Researcher: This site on a bacterial PD(D/E)XK endonuclease domain-containing protein mixes lysines, arginines and polar loops with a few nonpolar side chains. A binder has to cover the nonpolar parts while making up for the water it strips from the polar ones.

The target sequence is: MSYYNTNLASEFYVLSILHRLGADANLTLGNKKSVDIAVVKDAGNSVTVDVKGLAGKTSWPVDNVKEAKRNHYLVFVSYLGKISEPEVLPEVYVIPSGQVAKFTYHSPNGKRKVVPLGTLRKDAKKYKDAWHFIT

The starting design, a 73-residue minibinder, is: MTAYEKFLEKHLKFVRELAKGVKDPEEKEKYYELAREHAREFFQEYGKEKLTLEDIKDAAYLGAVIAKAELQQ

In silico complex, binder last:
């Protein structure tokens, strides 16, 4: 089985798309858990992005997602079980951090929180490929 | 038996209990199919940890929720 790093792949995928769309996007070098990319916008405003990668197609773990903040977004990236197939486009949702709780399920013992892909497909359609929030 | 095979065996036992309320045989089979997919992805994410029995029960619960979300879309 080939080794891959889903987090690294997803951060660079999102960064690549943002630059293709003309955004001034920069990696934060990984020293902040909840902020992977910072995007500089007009008038000195900025947007922060937390990228959540999923090699498979079931759910994203969100155990470490911090409180909601204005101008902070989560980008959910799923490779649909095909991460090693470069021609396959991942499925992407760009969601304001304040909206993520709507789609989050908690395990009974409280240890884990997840966002199911099926829930996003059903209830988060307006966030699919919603790059305009962070460009 | 591999660590994954030991995990999967216990995970699926809990999934069987959680699936008792699913009456339609076709829906039940799809439910198990999705739960197996979740088990594999859960183990890829957390399998480097030493998973307790309670961790495996929690994973099975999440697998049930994920399967339900997929079947309702």
């Amino acid at each position: 089985m080939s080794y891959y790093n889903t987090n690294l792949a997803s951060e660079f995928y999102v960064l690549s798309i943002l630059h293709r769309l003309g955004a001034d996007a920069n990696l934060t070098l990984g020293n902040k858990k909840s902020v992977d990319i910072a995007v500089v916008k007009d008038a000195g405003n900025s947007v922060t992005v937390d990228v959540k990668g999923l090699a498979g197609k079931t759910s994203w773990p969100v155990d470490n997602v911090k409180e909601a903040k204005r101008n902070h977004y989560l980008v959910f990236v799923s490779y649909l079980g095909k991460i090693s197939e470069p021609e396959v486009l991942p499925e992407v949702y760009v969601i304001p951090s304040g909206q993520v709780a709507k789609f989050t399920y908690h395990s009974p013992n409280g240890k884990r929180k997840v966002v199911p892909l099926g829930t996003l497909r059903k209830d988060a359609k307006k966030y699919k490929d919603a790059w305009h929030f962070i460009t | 038996m591999t660590a994954y095979e030991k995990f999967l065996e216990k995970h699926l036992k809990f999934v069987r209990e959680l699936a008792k309320g699913v009456k339609d045989p076709e829906e039940k089979e799809k439910y198990y199919e999705l739960a197996r997919e979740h088990a594999r992805e859960f183990f890829q994410e957390y399998g480097k940890e030493k998973l307790t029995l309670e961790d495996i029960k929690d994973a099975a619960y999440l697998g049930a929720v994920i399967a339900k979300a997929e079947l309702q879309q």

Modeller: The binder meets the site mainly through its second and third helices. All structures and binding outcomes here come from computation, not measurement.

Researcher: What do Asp58Thr and Ile66Asn, both in the third helix, do to the starting design?

Modeller: The variant is predicted to bind worse. Asp58 hydrogen-bonds to target Ser107 and Asn109, while Ile66 rests against target Thr58, Ser59 and Pro116. Either replacement could disturb that fit, but the variant cannot be placed reliably, so its contacts are unknown.

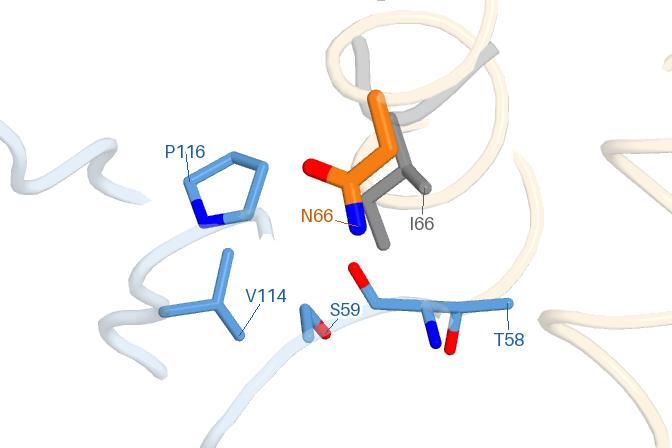
Ile66Asn, overlaid on the earlier pose near target Thr58, Ser59 and Pro116, with the old side chain gray, the new one orange and target residues blue. Here and below, any dashes link polar atoms that lie close in one sampled model; the description keeps to bonds found in a majority of the models.

Researcher: And Glu41Leu with Gln73Glu?

Modeller: Predicted affinity is far lower. In the second helix, Glu41 hydrogen-bonds to target Thr58 and the Lys57 backbone, which a leucine side chain cannot do. The binder's terminal Gln73 lies against target Arg121. With no dependable pose, the blame stays unassigned.

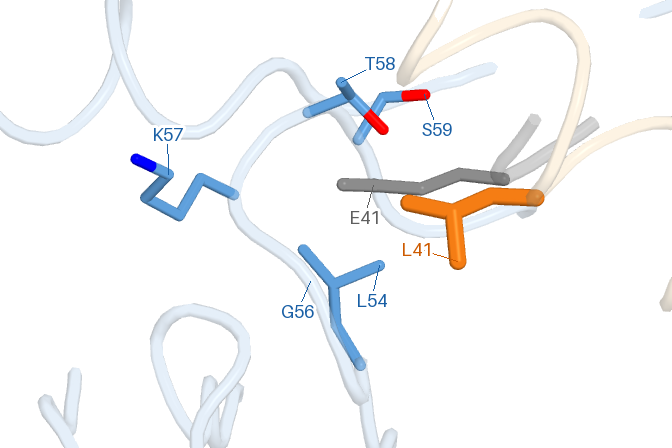
Glu41Leu beside target Gly56, Lys57 and Thr58.

Researcher: What about Tyr46Leu with Asp55Ser?

Modeller: This scores far below the start. Tyr46 hydrogen-bonds to target Asp63 and touches Arg112, and Asp55 forms a salt bridge with target Lys111. The new arrangement is uncertain, but losing the hydroxyl and the charge plausibly breaks both polar links.

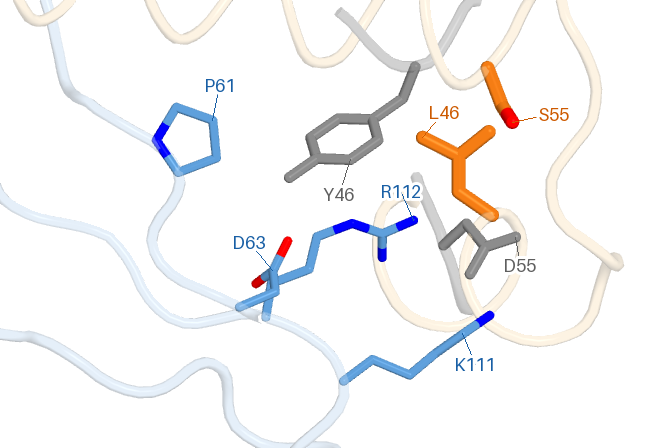
Tyr46Leu and Asp55Ser, overlaid on the earlier pose near target Asp63, Lys111 and Arg112.

Researcher: How does Glu41Asp fare alone?

Modeller: The modelled interface improves greatly, making this the best design so far. The shorter acid keeps its hydrogen bonds to target Thr58, gives up the Lys57 backbone and gains contact with Leu54. Binder Tyr46 also reaches target Pro61, though Ile66 loses some packing. Perhaps the shorter reach lets the helix settle better.

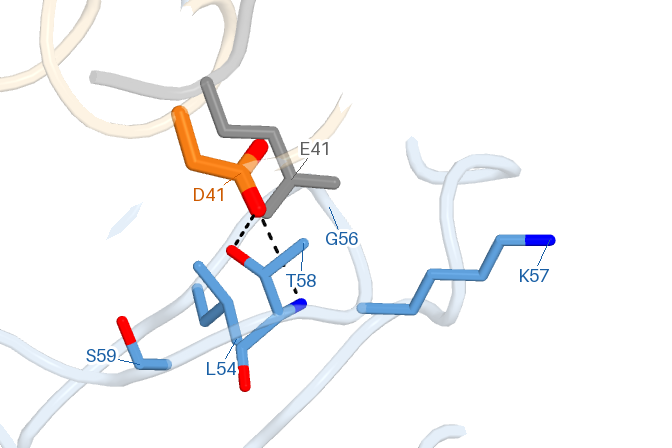
Glu41Asp beside target Leu54, Gly56 and Thr58.

Researcher: With Asp41 carried forward, what do Asp58Ser and Tyr61Ile do?

Modeller: They are predicted to weaken binding sharply. Ser58 still hydrogen-bonds to target Asn109 but loses Ser107, while Ile61 touches target Pro108 as the tyrosine does. The missing bond, the missing ring or both could be responsible.

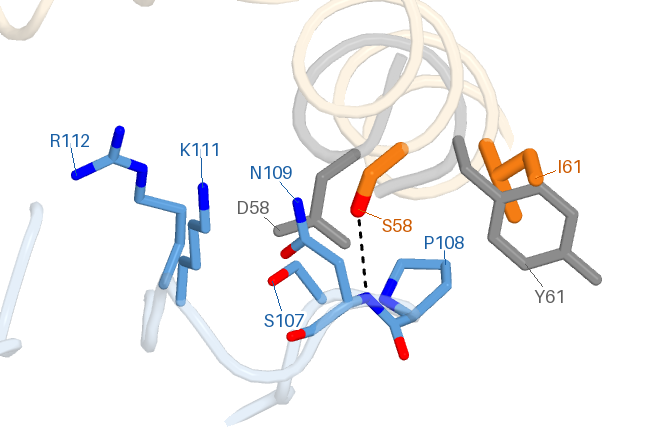
Asp58Ser and Tyr61Ile near target Ser107, Pro108 and Asn109.

Researcher: What about Phe42Tyr with Glu70Trp?

Modeller: Predicted affinity is much higher, and both join the best design so far. Phe42 only leans on target Arg112, whereas Tyr42 hydrogen-bonds to it. Glu70 grazes target Gly118, whereas Trp70, near the end of the third helix, lies against target Lys57, Leu117 and Arg121. A broad ring suits leucine and the hydrocarbon stems of basic residues, but the pose also shifts, and neither replacement can take sole credit.

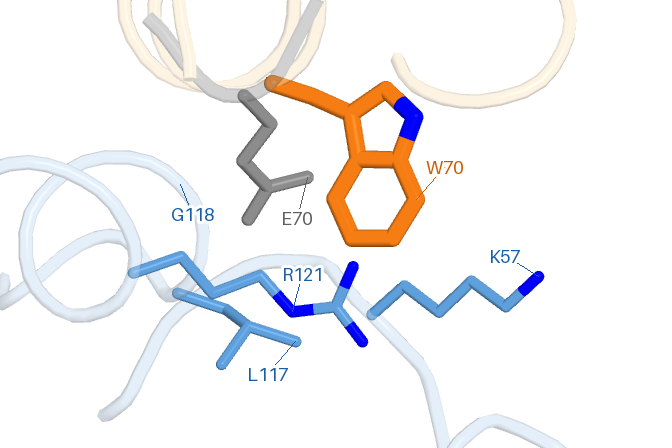
Glu70Trp near target Lys57, Leu117 and Arg121, with the old binder overlaid on the new pose.

Researcher: And Asp41Ala with Val65Pro?

Modeller: That variant scores far below the best design so far. Asp41 hydrogen-bonds to target Thr58, and Val65 touches target Tyr105. No trustworthy pose emerges, but alanine lacks the carboxylate and proline may distort the third helix.

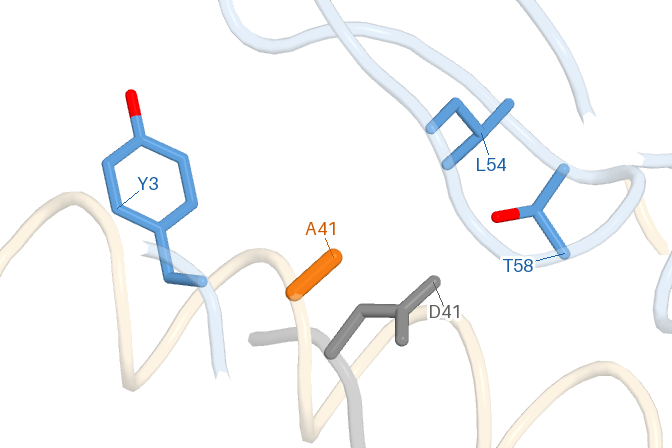
Asp41Ala beside target Tyr3, Leu54 and Thr58.

Researcher: What happens with Tyr42Phe and Trp70Ala?

Modeller: The modelled interface deteriorates badly. Without the hydroxyl, Phe42 hardly reaches target Arg112. Ala70 just brushes target Gly118, giving up the tryptophan's contacts with Lys57, Leu117 and Arg121. Both losses may contribute.

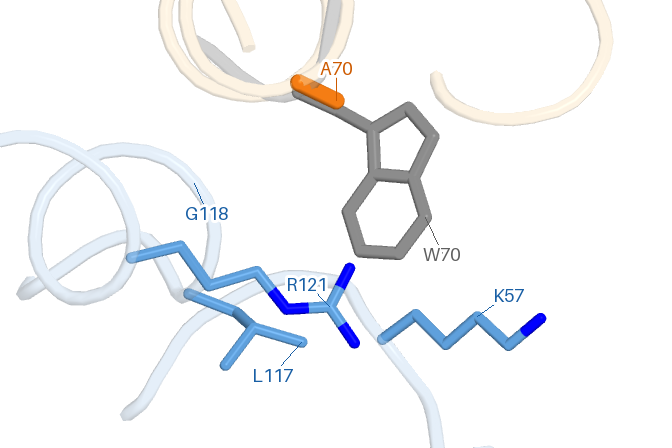
Trp70Ala near target Lys57, Leu117, Gly118 and Arg121.

Researcher: How about Asp58Gln with Val65Trp?

Modeller: It is predicted to bind far worse. Gln58 keeps the hydrogen bond to the backbone of target Asn109 but loses those to the Ser107 and Asn109 side chains. Trp65 retains target Tyr105 and adds Pro116. Aspartate may fit that target loop more exactly, although the bulky tryptophan could also be at fault.

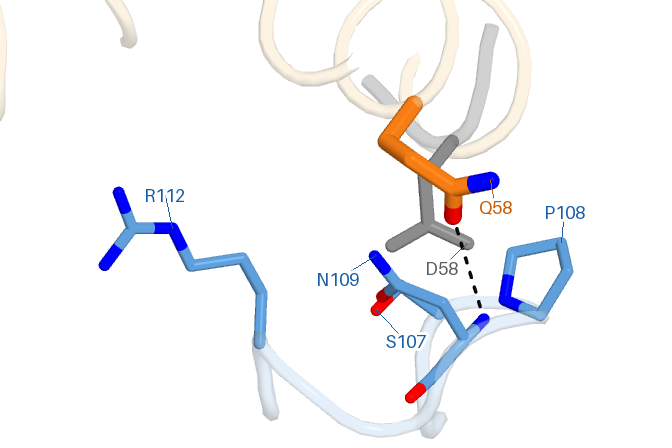
Asp58Gln beside target Ser107, Pro108 and Asn109.

Researcher: What does Glu37Asp do?

Modeller: Predicted affinity is about the same, so Glu37 stays. From the second helix, it hydrogen-bonds to the backbone of target Lys57 and touches Thr58, while Asp37 only skims that threonine. Those contacts seem to add little here.

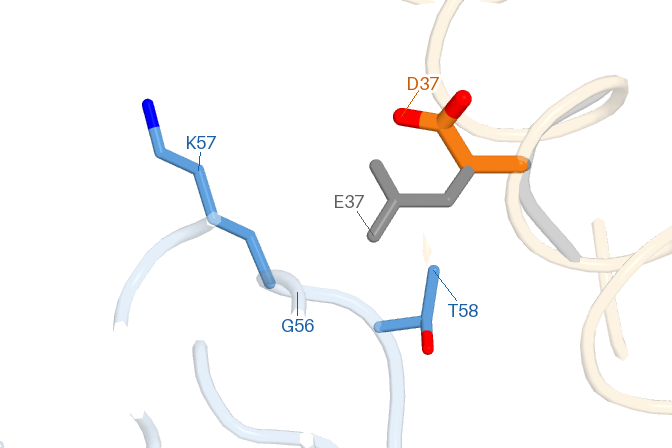
Glu37Asp near target Gly56, Lys57 and Thr58.

Researcher: And Tyr42Val with Ile66Phe?

Modeller: The pair is predicted to weaken binding greatly. Valine cannot supply the hydrogen bond from Tyr42 to target Arg112, and phenylalanine may crowd target Thr58, Ser59 and Pro116, where Ile66 sits. The pose is too uncertain to confirm either idea.

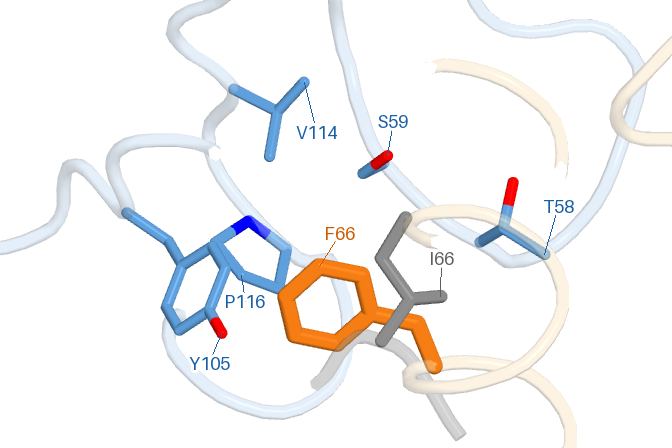
Ile66Phe beside target Thr58, Ser59 and Pro116.

Researcher: How does Glu45Ile fare?

Modeller: It scores about level with the best design so far and is not kept. Glu45, in the second helix, touches target Tyr3. The isoleucine keeps that contact and adds target Pro61, but the extra nonpolar packing brings no clear benefit.

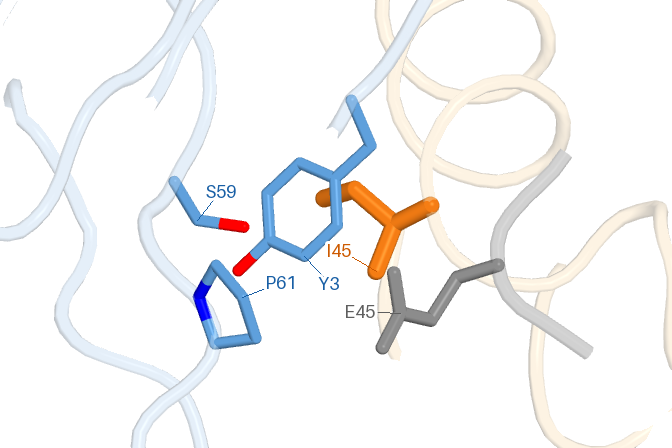
Glu45Ile near target Tyr3, Ser59 and Pro61.

Researcher: What about Glu45Pro with Glu54His?

Modeller: Predicted affinity is much lower. Pro45 still touches target Tyr3, and His54, like the glutamate, scarcely meets target Asn109, so their own contacts do not explain it. Proline may bend the second helix, which would fit binder Tyr46 losing its hydrogen bond to target Asp63.

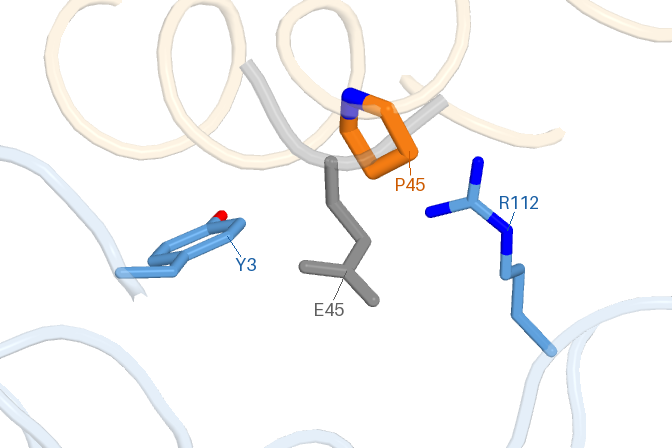
Glu45Pro beside target Tyr3 and Arg112.

Researcher: And Tyr42Phe with Trp70Met?

Modeller: This is predicted to bind much worse. Phe42 again loses the hydrogen bond to target Arg112, and Met70 keeps target Leu117 but misses Lys57 and Arg121. A slim chain may be a poor substitute for the ring, though its effect cannot be separated from the lost hydroxyl.

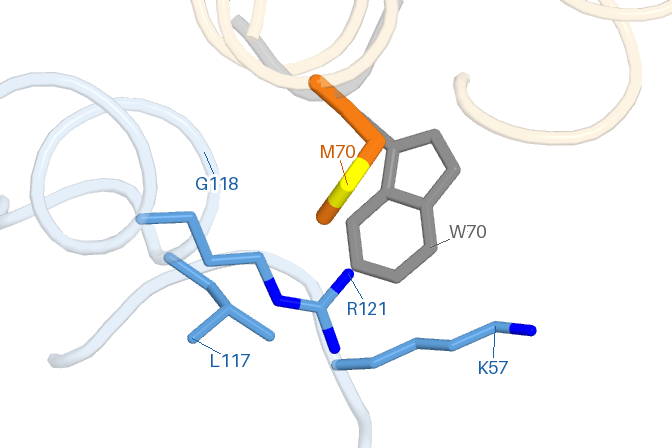
Trp70Met near target Lys57, Leu117 and Arg121.

Researcher: What happens with Glu45Ile and Ile66Ser?

Modeller: The modelled interface improves, and both are carried forward. Ile45 again spans target Tyr3 and Pro61. Ser66 gives up target Pro116, stays against Thr58 and gains a hydrogen bond to Ser59. Because Glu45Ile alone changes little, the serine appears to tip the balance, at least alongside Ile45, perhaps by pairing hydroxyl with hydroxyl. Other contacts move too: binder Glu37 gains a hydrogen bond to the backbone of target Thr58, while binder Asp41 and Tyr42 lose their hydrogen bonds to the target.

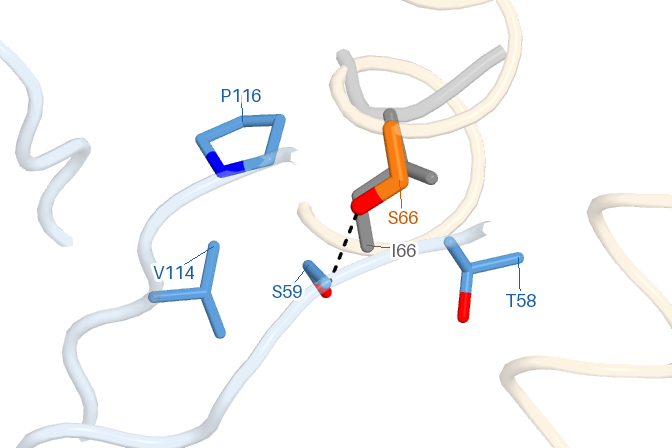
Ile66Ser beside target Thr58, Ser59 and Pro116.

Researcher: How about Gln44Leu with Ser66His?

Modeller: It scores below the best design so far. Gln44 touches target Ser2 and Tyr3 and hydrogen-bonds to the latter's backbone, whereas Leu44 only grazes target Met1. His66 keeps target Thr58 but loses the bond to Ser59. Either missing hydrogen bond could matter.

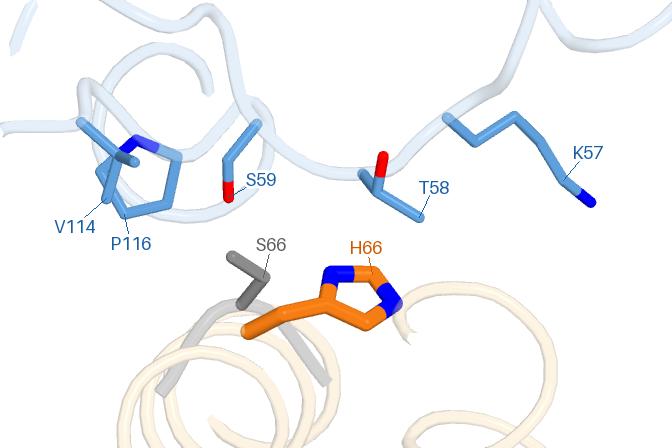
Ser66His near target Thr58, Ser59 and Pro116.

Researcher: Which design is best overall?

Modeller: The one carrying Glu41Asp, Phe42Tyr, Glu45Ile, Ile66Ser and Glu70Trp. It is predicted to bind far better than the start, with a confidently modelled interface.

Its sequence is: MTAYEKFLEKHLKFVRELAKGVKDPEEKEKYYELAREHARDYFQIYGKEKLTLEDIKDAAYLGAVSAKAWLQQ

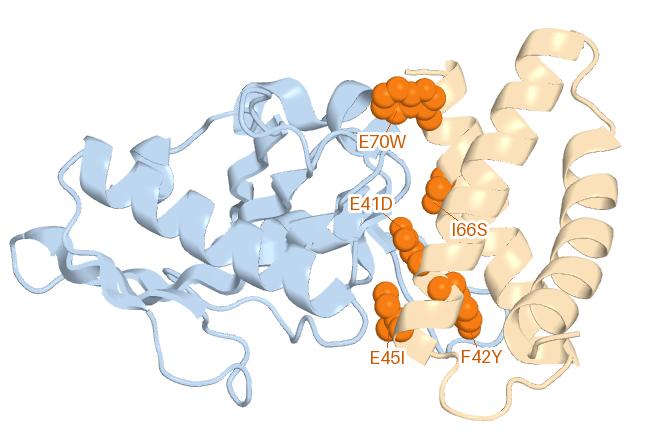
The whole final complex, with the target pale blue, the binder pale orange and side chains that differ from the start as orange spheres.

Researcher: So what does this target want from a binder?

Modeller: The predictions favor short polar side chains at several positions. Binder Asp58 bonds to target Ser107 and Asn109, and binder Ser66, in combination with Ile45, bonds to target Ser59. Aspartate is strongly favored over glutamate at binder position 41, although its contacts do not persist in the final model.

They also favor Trp70, a large ring across target Lys57, Leu117 and Arg121, together with binder Tyr42, though their shares are unresolved. Other links worth keeping, on the evidence of paired replacements, join Gln44 to target Tyr3, Tyr46 to target Asp63 and Asp55 to target Lys111. Binder Tyr61, Leu62 and Val65 supply nonpolar packing along the third helix.

The predictions disfavor variants that put proline in the contacting helices, replace Asp58, remove the acid at position 41, place a ring at position 66 or give up the Tyr42 and Trp70 pair. Each of those warnings rests on replacements made two at a time.